Client: The target is the FlaF protein from Rhodobacterales: MSISAYKQTIRESASPKQIEARVFARITGSMEQHRANWLAARDKFARTAVLAHGLRDAVAENRVLWSRLRTDLTDENNQLPAELRANLLSIAMWVDRTCGVVIGGGDGLPALIDVNQNILGGLSGQRPTPAAVTQDGTQSHAQAV

The starting design is a 63-residue minibinder: SIAKVFDKIPPAKVAKILGYQLYLYTYGLEYFSEEEVERIMKEAQEKFEKMIEAAEAAADDDD

The predicted pose of the binder on its target:
């Protein structure tokens, strides 16, 4: 079998994922800019001010981003494993609901940001960092009271 | 479906596992053999399924 067929397959499949990673990074950053003010807001009224100062637009963009990802995941030409596609679709459904909740002043902004950051790692080719590895053993001696 | 287990499992934890699977499937052949990628994907999928089964069992007990 020829190396040319392999190269053509890679070329056809790689480009859309890189575009999505850049868009994911921008939208995630737009929501991250509001995390501190959101967490400091004590009630839904205070959260309405955070939403009005750019967060509502960022969350709406995130909703659109995940809607486009849902379309890609259901495309018959999508070559990801069927189980991975189904599980990603389930996350996308949760994201859509949670974006609506946050726009209404309800909880969920940190979770939206964290979900995006984890998916962005996979899309961008950054190896996910295991959180548990860096916390073993050393914290108990240095920070014990 | 796994949508109802998100009340029991943090969605970020689910997304971390799925992001790792997406990374391995998309870029893993640059670093690992096809057999290694398949083995690691199988192990990750088994861990994910066990997490979902545990969450479903907890949800049924709320009946």
């Amino acid at each position: 079998m020829s190396i040319s067929a392999y190269k053509q397959t890679i070329r056809e499949s790689a480009s859309p994922k890189q575009i999505e990673a850049r868009v994911f990074a921008r939208i995630t950053g737009s929501m991250e800019q509001h995390r501190a003010n959101w967490l400091a807001a004590r009630d839904k009224f205070a959260r309405t001010a955070v939403l009005a100062h750019g967060l509502r637009d960022a969350v709406a963009e995130n909703r659109v981003l995940w809607s486009r990802l849902r379309t890609d995941l259901t495309d018959e030409n999508n070559q990801l494993p069927a189980e991975l596609r189904a599980n990603l679709l389930s996350i996308a459904m949760w994201v859509d609901r949670t974006c609506g909740v946050v726009i209404g002043g309800g909880d969920g902004l940190p979770a939206l940001i964290d979900v995006n950051q984890n998916i962005l790692g996979g899309l961008s080719g950054q190896r996910p960092t295991p959180a548990a590895v860096t916390q073993d053993g050393t914290q108990s001696h240095a920070q014990a009271v | 479906s796994i949508a109802k287990v998100f009340d029991k499992i943090p969605p970020a934890k689910v997304a971390k596992i799925l992001g790792y699977q997406l990374y391995l499937y998309t870029y893993g052949l640059e670093y690992f053999s096809e057999e290694e990628v398949e083995r690691i994907m199988k192990e990750a999928q088994e861990k994910f399924e066990k997490m979902i089964e545990a969450a479903e069992a907890a949800a049924d007990d709320d009946d």

How does it sit?

Consultant: The structures and all effects on binding are computational predictions, not measurements. The binder's second helix supplies most of the contact, lying across the target helices that carry Leu84 to Trp94 and Asp114 to Ser124, with its tyrosines reaching nearby loops. Its first helix adds Ile2 and Phe6, and its third passes target Glu83 and Asn87.

Client: What does Phe48Leu do to the binder?

Consultant: It is predicted to be helpful. Phe48, on the third helix, rests against target Asn87, which the smaller leucine only grazes. Binder Tyr31 also gains contact with target Arg127, so less bulk may let the binder settle better. This mutant becomes the template, the design on which further mutations are made.

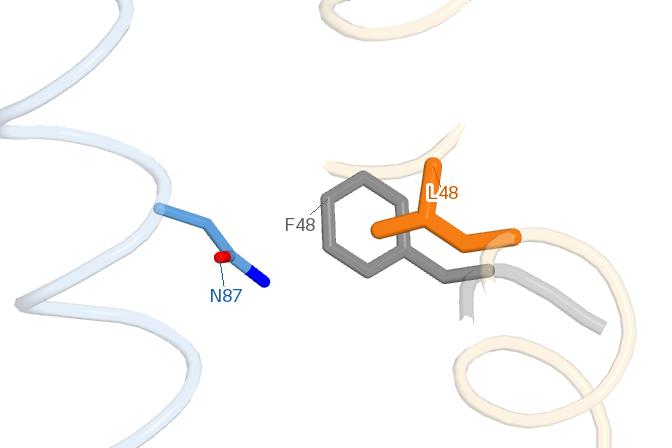
Phe48Leu beside target Asn87, with the old side chain gray, the new one orange and target residues blue. Only one of the repeated predictions is pictured each time, with dashes for its possible hydrogen bonds; the text goes by what most predictions agree on, which may be fewer bonds.

Client: And Tyr27Thr with Leu48Lys?

Consultant: The pair is predicted to be very harmful. Tyr27, on the second helix, hydrogen-bonds to the backbone of target Leu123 and lies against Ser124 and Gly125, while Leu48 skims target Asn87. The mutant cannot be placed reliably. Threonine may lack the necessary reach, but either mutation could be responsible.

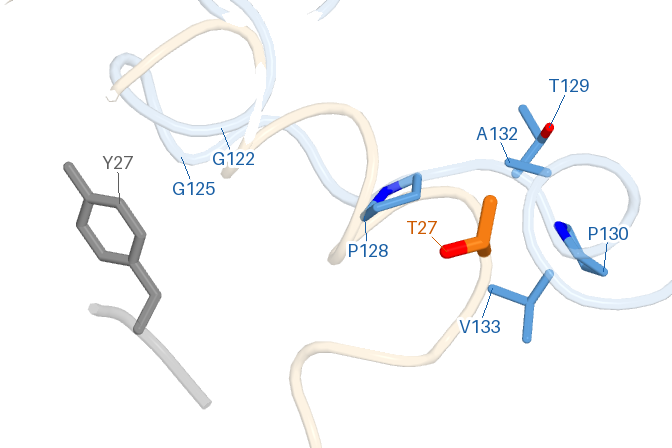
Tyr27Thr laid onto the template's pose, near target Gly122, Gly125 and Pro128.

Client: What about Ala15Arg?

Consultant: It is expected to be harmful. Ala15 tucks its methyl group from the second helix against target Val115 and Ile119. The arginine's placement is uncertain, but a long, charged side chain probably fits that close, nonpolar spot poorly.

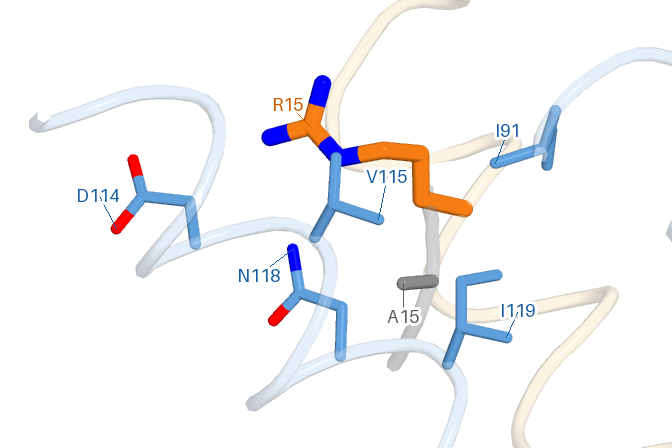
Ala15Arg with target Val115, Asn118 and Ile119.

Client: How does Gln45Thr fare?

Consultant: It is predicted to be harmless, with no gain, so the template keeps glutamine. Gln45, on the third helix, hydrogen-bonds to target Glu83, which threonine hardly reaches. That bond appears dispensable.

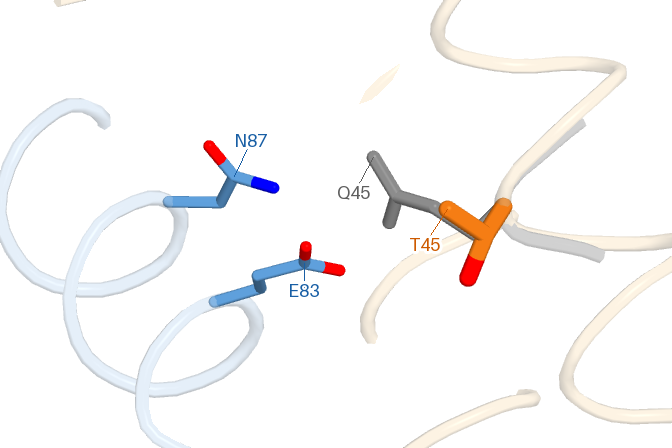
Gln45Thr with target Glu83 and Asn87.

Client: And Gln45Met?

Consultant: That one is predicted to be harmful. Methionine stays against target Glu83 without the hydrogen bond. Since threonine gives up the same bond at no cost, the contacts don't readily explain this result.

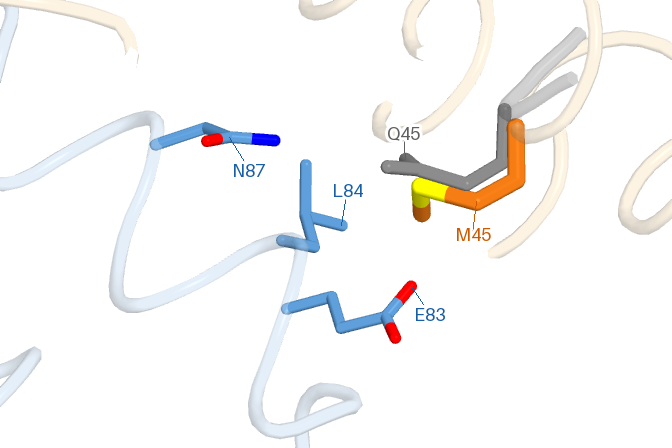
Gln45Met near target Glu83, Leu84 and Asn87, with the old binder laid onto the new pose.

Client: What does Leu18Tyr do?

Consultant: The predicted effect is very harmful. Leu18, on the second helix, nestles among target Leu84, Asn87 and Leu88. No dependable arrangement emerges with tyrosine, whose bigger ring and polar hydroxyl may not suit this largely greasy site.

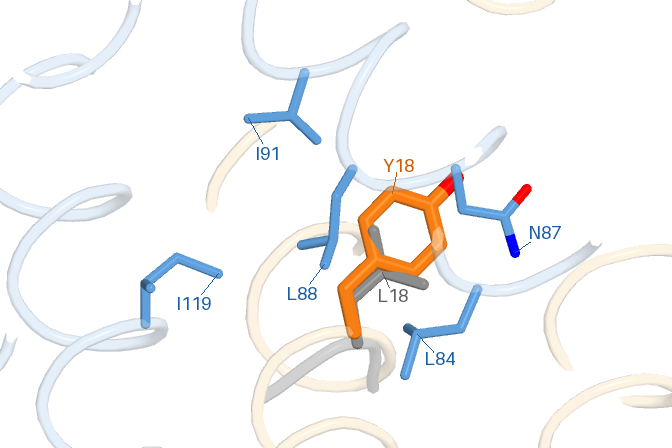
Leu18Tyr among target Leu84, Asn87 and Leu88.

Client: What happens with Tyr25Trp plus Gln45Glu?

Consultant: Together they are predicted to be neutral, leaving the template unchanged. Tyr25, on the second helix, hydrogen-bonds to the backbone of target Gln79 and covers Leu80 and Pro81. Tryptophan trades Gln79 for target Ile3 and Tyr6. Glu45 brings a negative charge near target Glu83, and binder Leu22 loses target Gly122. Gains and losses may cancel.

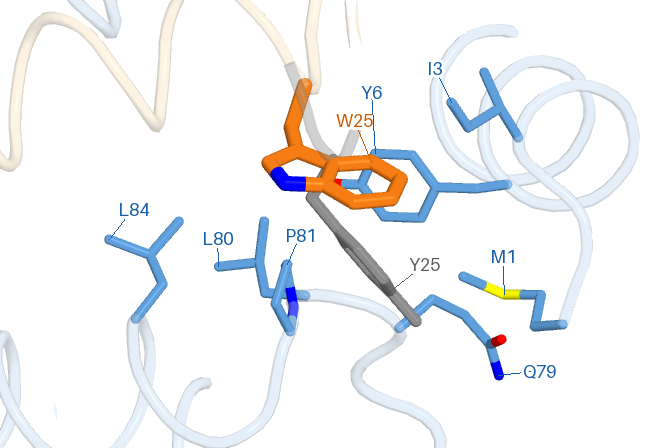
Tyr25Trp with target Ile3, Tyr6, Gln79, Leu80 and Pro81.

Client: And Pro11Tyr?

Consultant: It comes out as harmful in the prediction. Pro11, early in the second helix, lies against target Trp94. The mutant's position is unclear, but proline's compact ring plausibly fits against tryptophan better than a projecting tyrosine does.

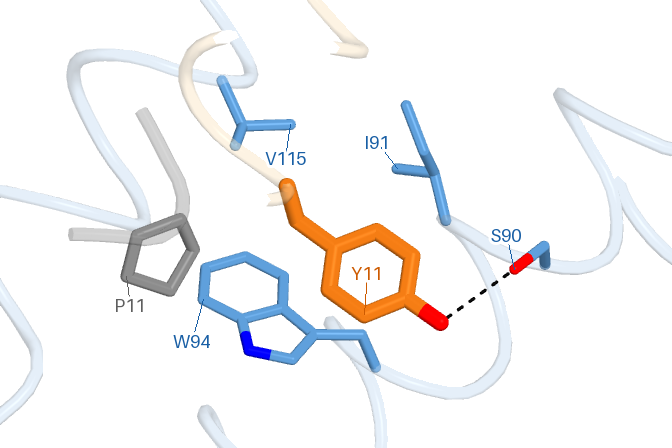
Pro11Tyr near target Ile91 and Trp94.

Client: How about Leu22Met?

Consultant: It is predicted to be harmless but no improvement, so leucine stays. Leu22, on the second helix, touches target Leu80 and Gly122. Methionine keeps Gly122 and exchanges Leu80 for target Leu84, Leu88 and Leu123. This leucine-rich patch seems to accept either flexible, nonpolar side chain.

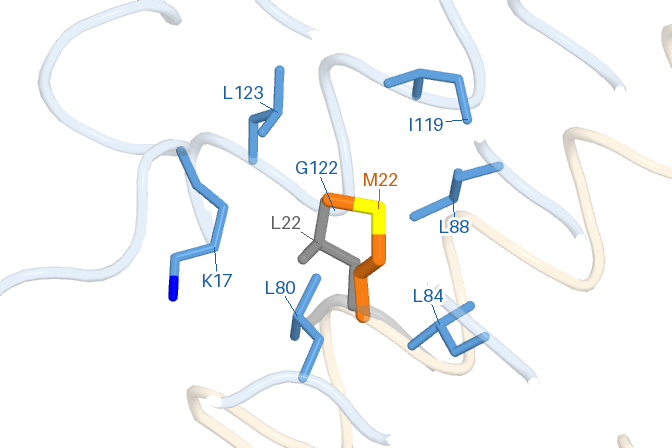
Leu22Met with target Leu80, Leu84, Leu88, Gly122 and Leu123.

Client: And Ala15Leu?

Consultant: That mutation is predicted to be very harmful. Alanine's fit against target Val115 and Ile119 gives way to a complex too uncertain to interpret. Leucine is uncharged, so size is the likelier problem it shares with arginine.

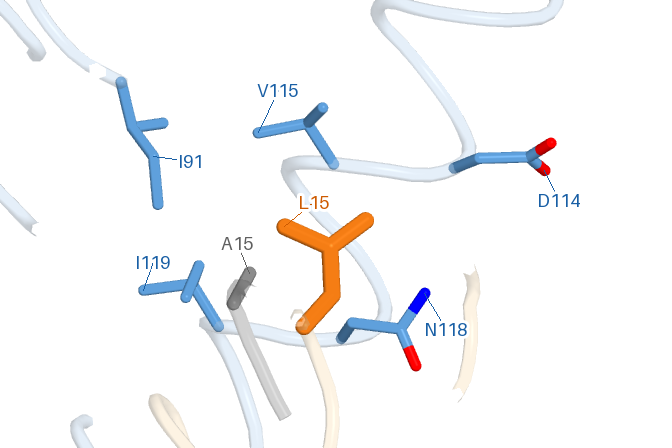
Ala15Leu with target Ile91, Val115 and Ile119.

Client: What about Leu18Lys with Gln45Lys?

Consultant: Very harmful, according to the prediction. In the template, Leu18 meets target Leu84, Asn87 and Leu88, and Gln45 meets target Glu83; the mutant has no trustworthy placement. Burying a charge among leucines is a likely cost, though the two mutations aren't separated.

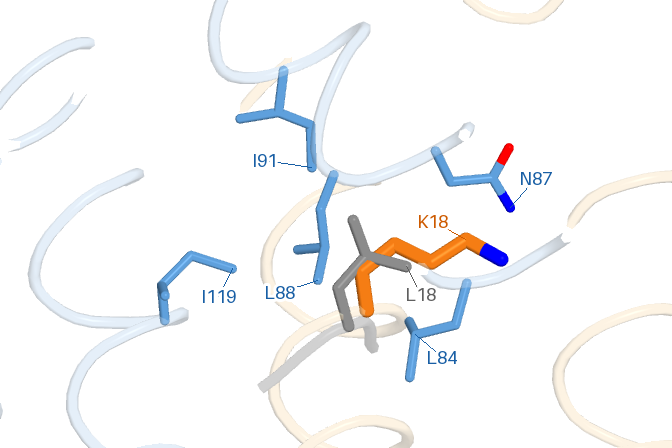
Leu18Lys among target Leu84, Asn87 and Leu88.

Client: What does Thr26Tyr do?

Consultant: It is predicted to be very helpful, and the template takes it on. Thr26, on the second helix, touches target Lys17. Tyrosine keeps that contact, hydrogen-bonds to the lysine's backbone and reaches target Leu123. Binder Tyr27 also settles against Leu123, while Ala15 loses target Ile119. The ring probably fills space that threonine leaves empty.

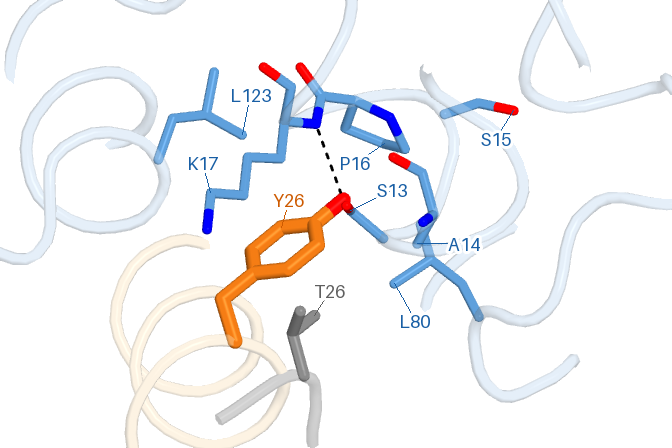
Thr26Tyr with target Lys17 and Leu123.

Client: And Ile2Leu with Ile40Lys?

Consultant: This pair is predicted to be helpful, and both join the template. Leu2 touches target Asn87 and Ser90, just as isoleucine does. Position 40, on the third helix, has no consistent target contact either way, and binder Leu22 loses target Leu84. The contacts don't explain the gain, and neither mutation can be credited alone.

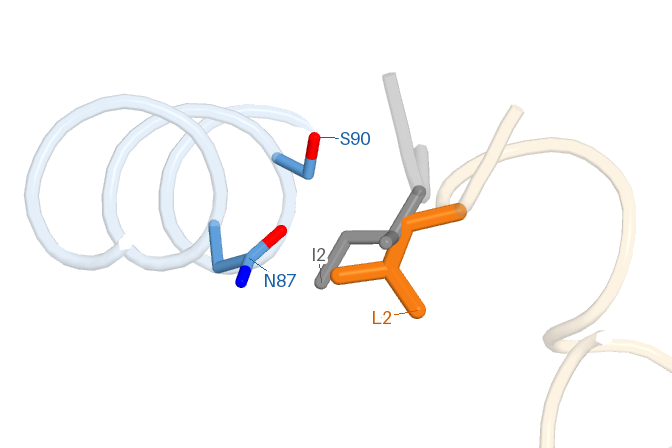
Ile2Leu beside target Asn87 and Ser90.

Client: How do Ala15Met and Lys16His fare together?

Consultant: They are expected to be very harmful. Ala15 touches only target Val115, whereas methionine adds Ile91, Asn118 and Ile119. Neighboring position 16 leaves target Asn118 for Gly121, Gly122 and Pro128, hydrogen-bonding to the backbone of Gln126 and Arg127. But the binder shifts, and its Phe6, Pro11 and Ala12 lose target Ser90, Trp94 and Asp114, respectively. The new contacts apparently don't repay that displacement.

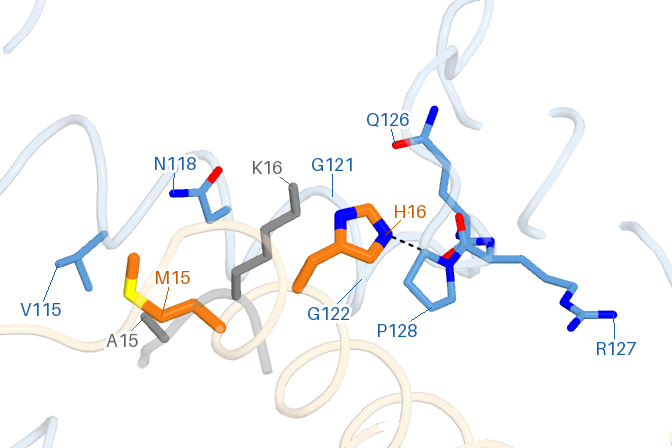
Ala15Met and Lys16His with target Val115, Asn118, Gln126 and Arg127.

Client: What about Tyr31Asp?

Consultant: The predicted effect is neutral, so tyrosine stays. Tyr31, on the second helix, leans on target Arg127. Aspartate keeps that contact and adds a salt bridge, while binder Tyr23 loses target Gln126. The charge pair may merely offset that loss and the cost of shedding water.

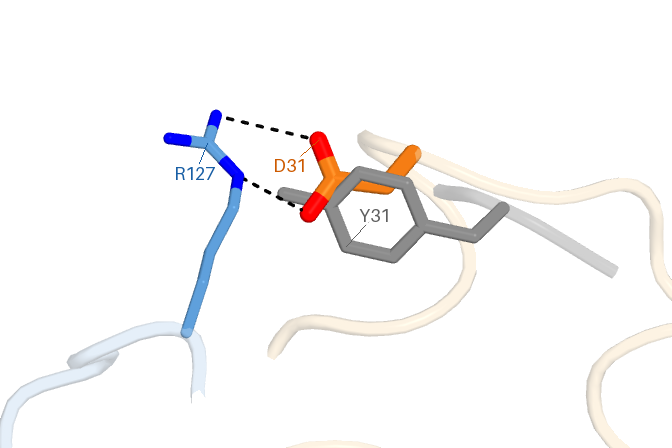
Tyr31Asp beside target Arg127.

Client: And Ala15Gln with Gln21Val?

Consultant: This mutant is predicted to be harmful. Gln15 keeps alanine's contact with target Val115 and hydrogen-bonds to Asn118, while position 21, on the same helix, touches target Leu84 either way. The binder moves, gaining contacts with target Leu69 and Leu123, but its Leu2 loses target Ser90 and its Phe6 loses target Ile91 and Trp94. Bulk at position 15 may be levering the first helix away.

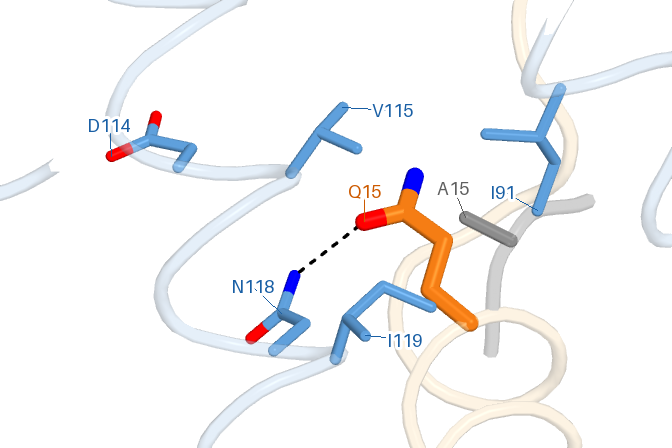
Ala15Gln with target Val115 and Asn118.

Client: What does Leu22Phe do?

Consultant: A harmful effect is predicted. In the current template, Leu22 touches target Leu80, Leu88, Ile119 and Gly122. Phenylalanine keeps these and adds Leu123, and binder Glu34 reaches target Ile3. The contacts alone don't account for the result, though a rigid ring may crowd the site.

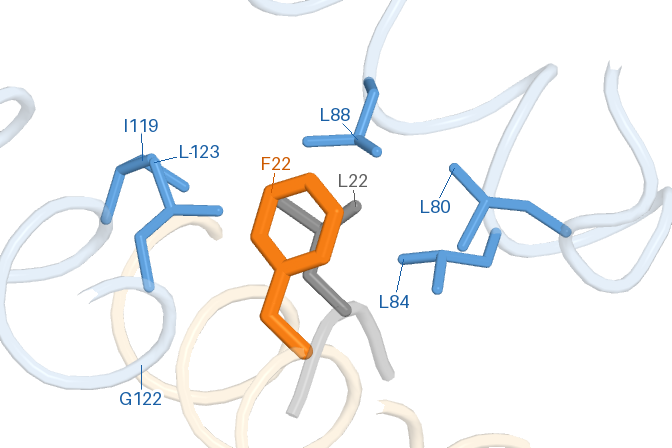
Leu22Phe with target Leu80, Leu88, Ile119, Gly122 and Leu123.

Client: Which design comes out best overall?

Consultant: The one carrying Phe48Leu, Thr26Tyr, Ile2Leu and Ile40Lys, which has a confidently modelled interface and is predicted to bind far better than the start: SLAKVFDKIPPAKVAKILGYQLYLYYYGLEYFSEEEVERKMKEAQEKLEKMIEAAEAAADDDD

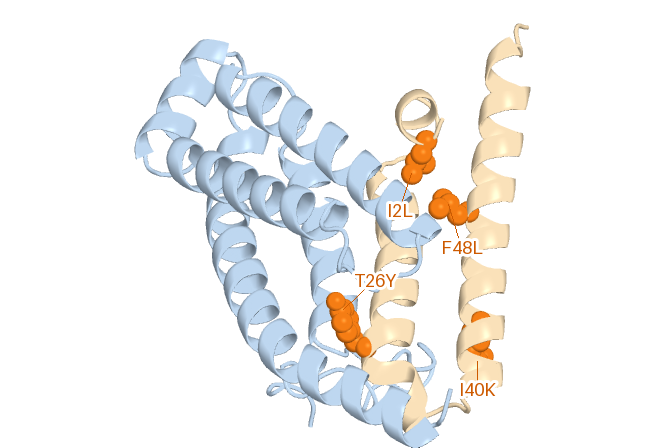
The final complex, with the target pale blue, the binder pale orange and side chains that differ from the start as orange spheres.

Client: So what does this target want from a binder?

Consultant: The predictions favor a closely seated second helix, with tiny Ala15 against target Val115, compact Pro11 against target Trp94, and Leu18 against target Leu84 and Leu88. Position 22 suits leucine or methionine. Tyrosine at 26, spanning target Lys17 and Leu123, gives the standout predicted gain, and binder Tyr23, Tyr25 and Tyr27 cover the adjoining loops. On the flanks, Leu2 and Phe6 lie along the target helix bearing Ser90, and leucine is preferred to phenylalanine at 48.

The predictions disfavor larger residues at 15, aromatic rings at 11, 18 or 22, methionine at 45 and, less certainly, a charge at 18 or a short side chain at 27. Extra hydrogen bonds or salt bridges bring no assured gain, especially when the binder shifts and loses its existing contacts.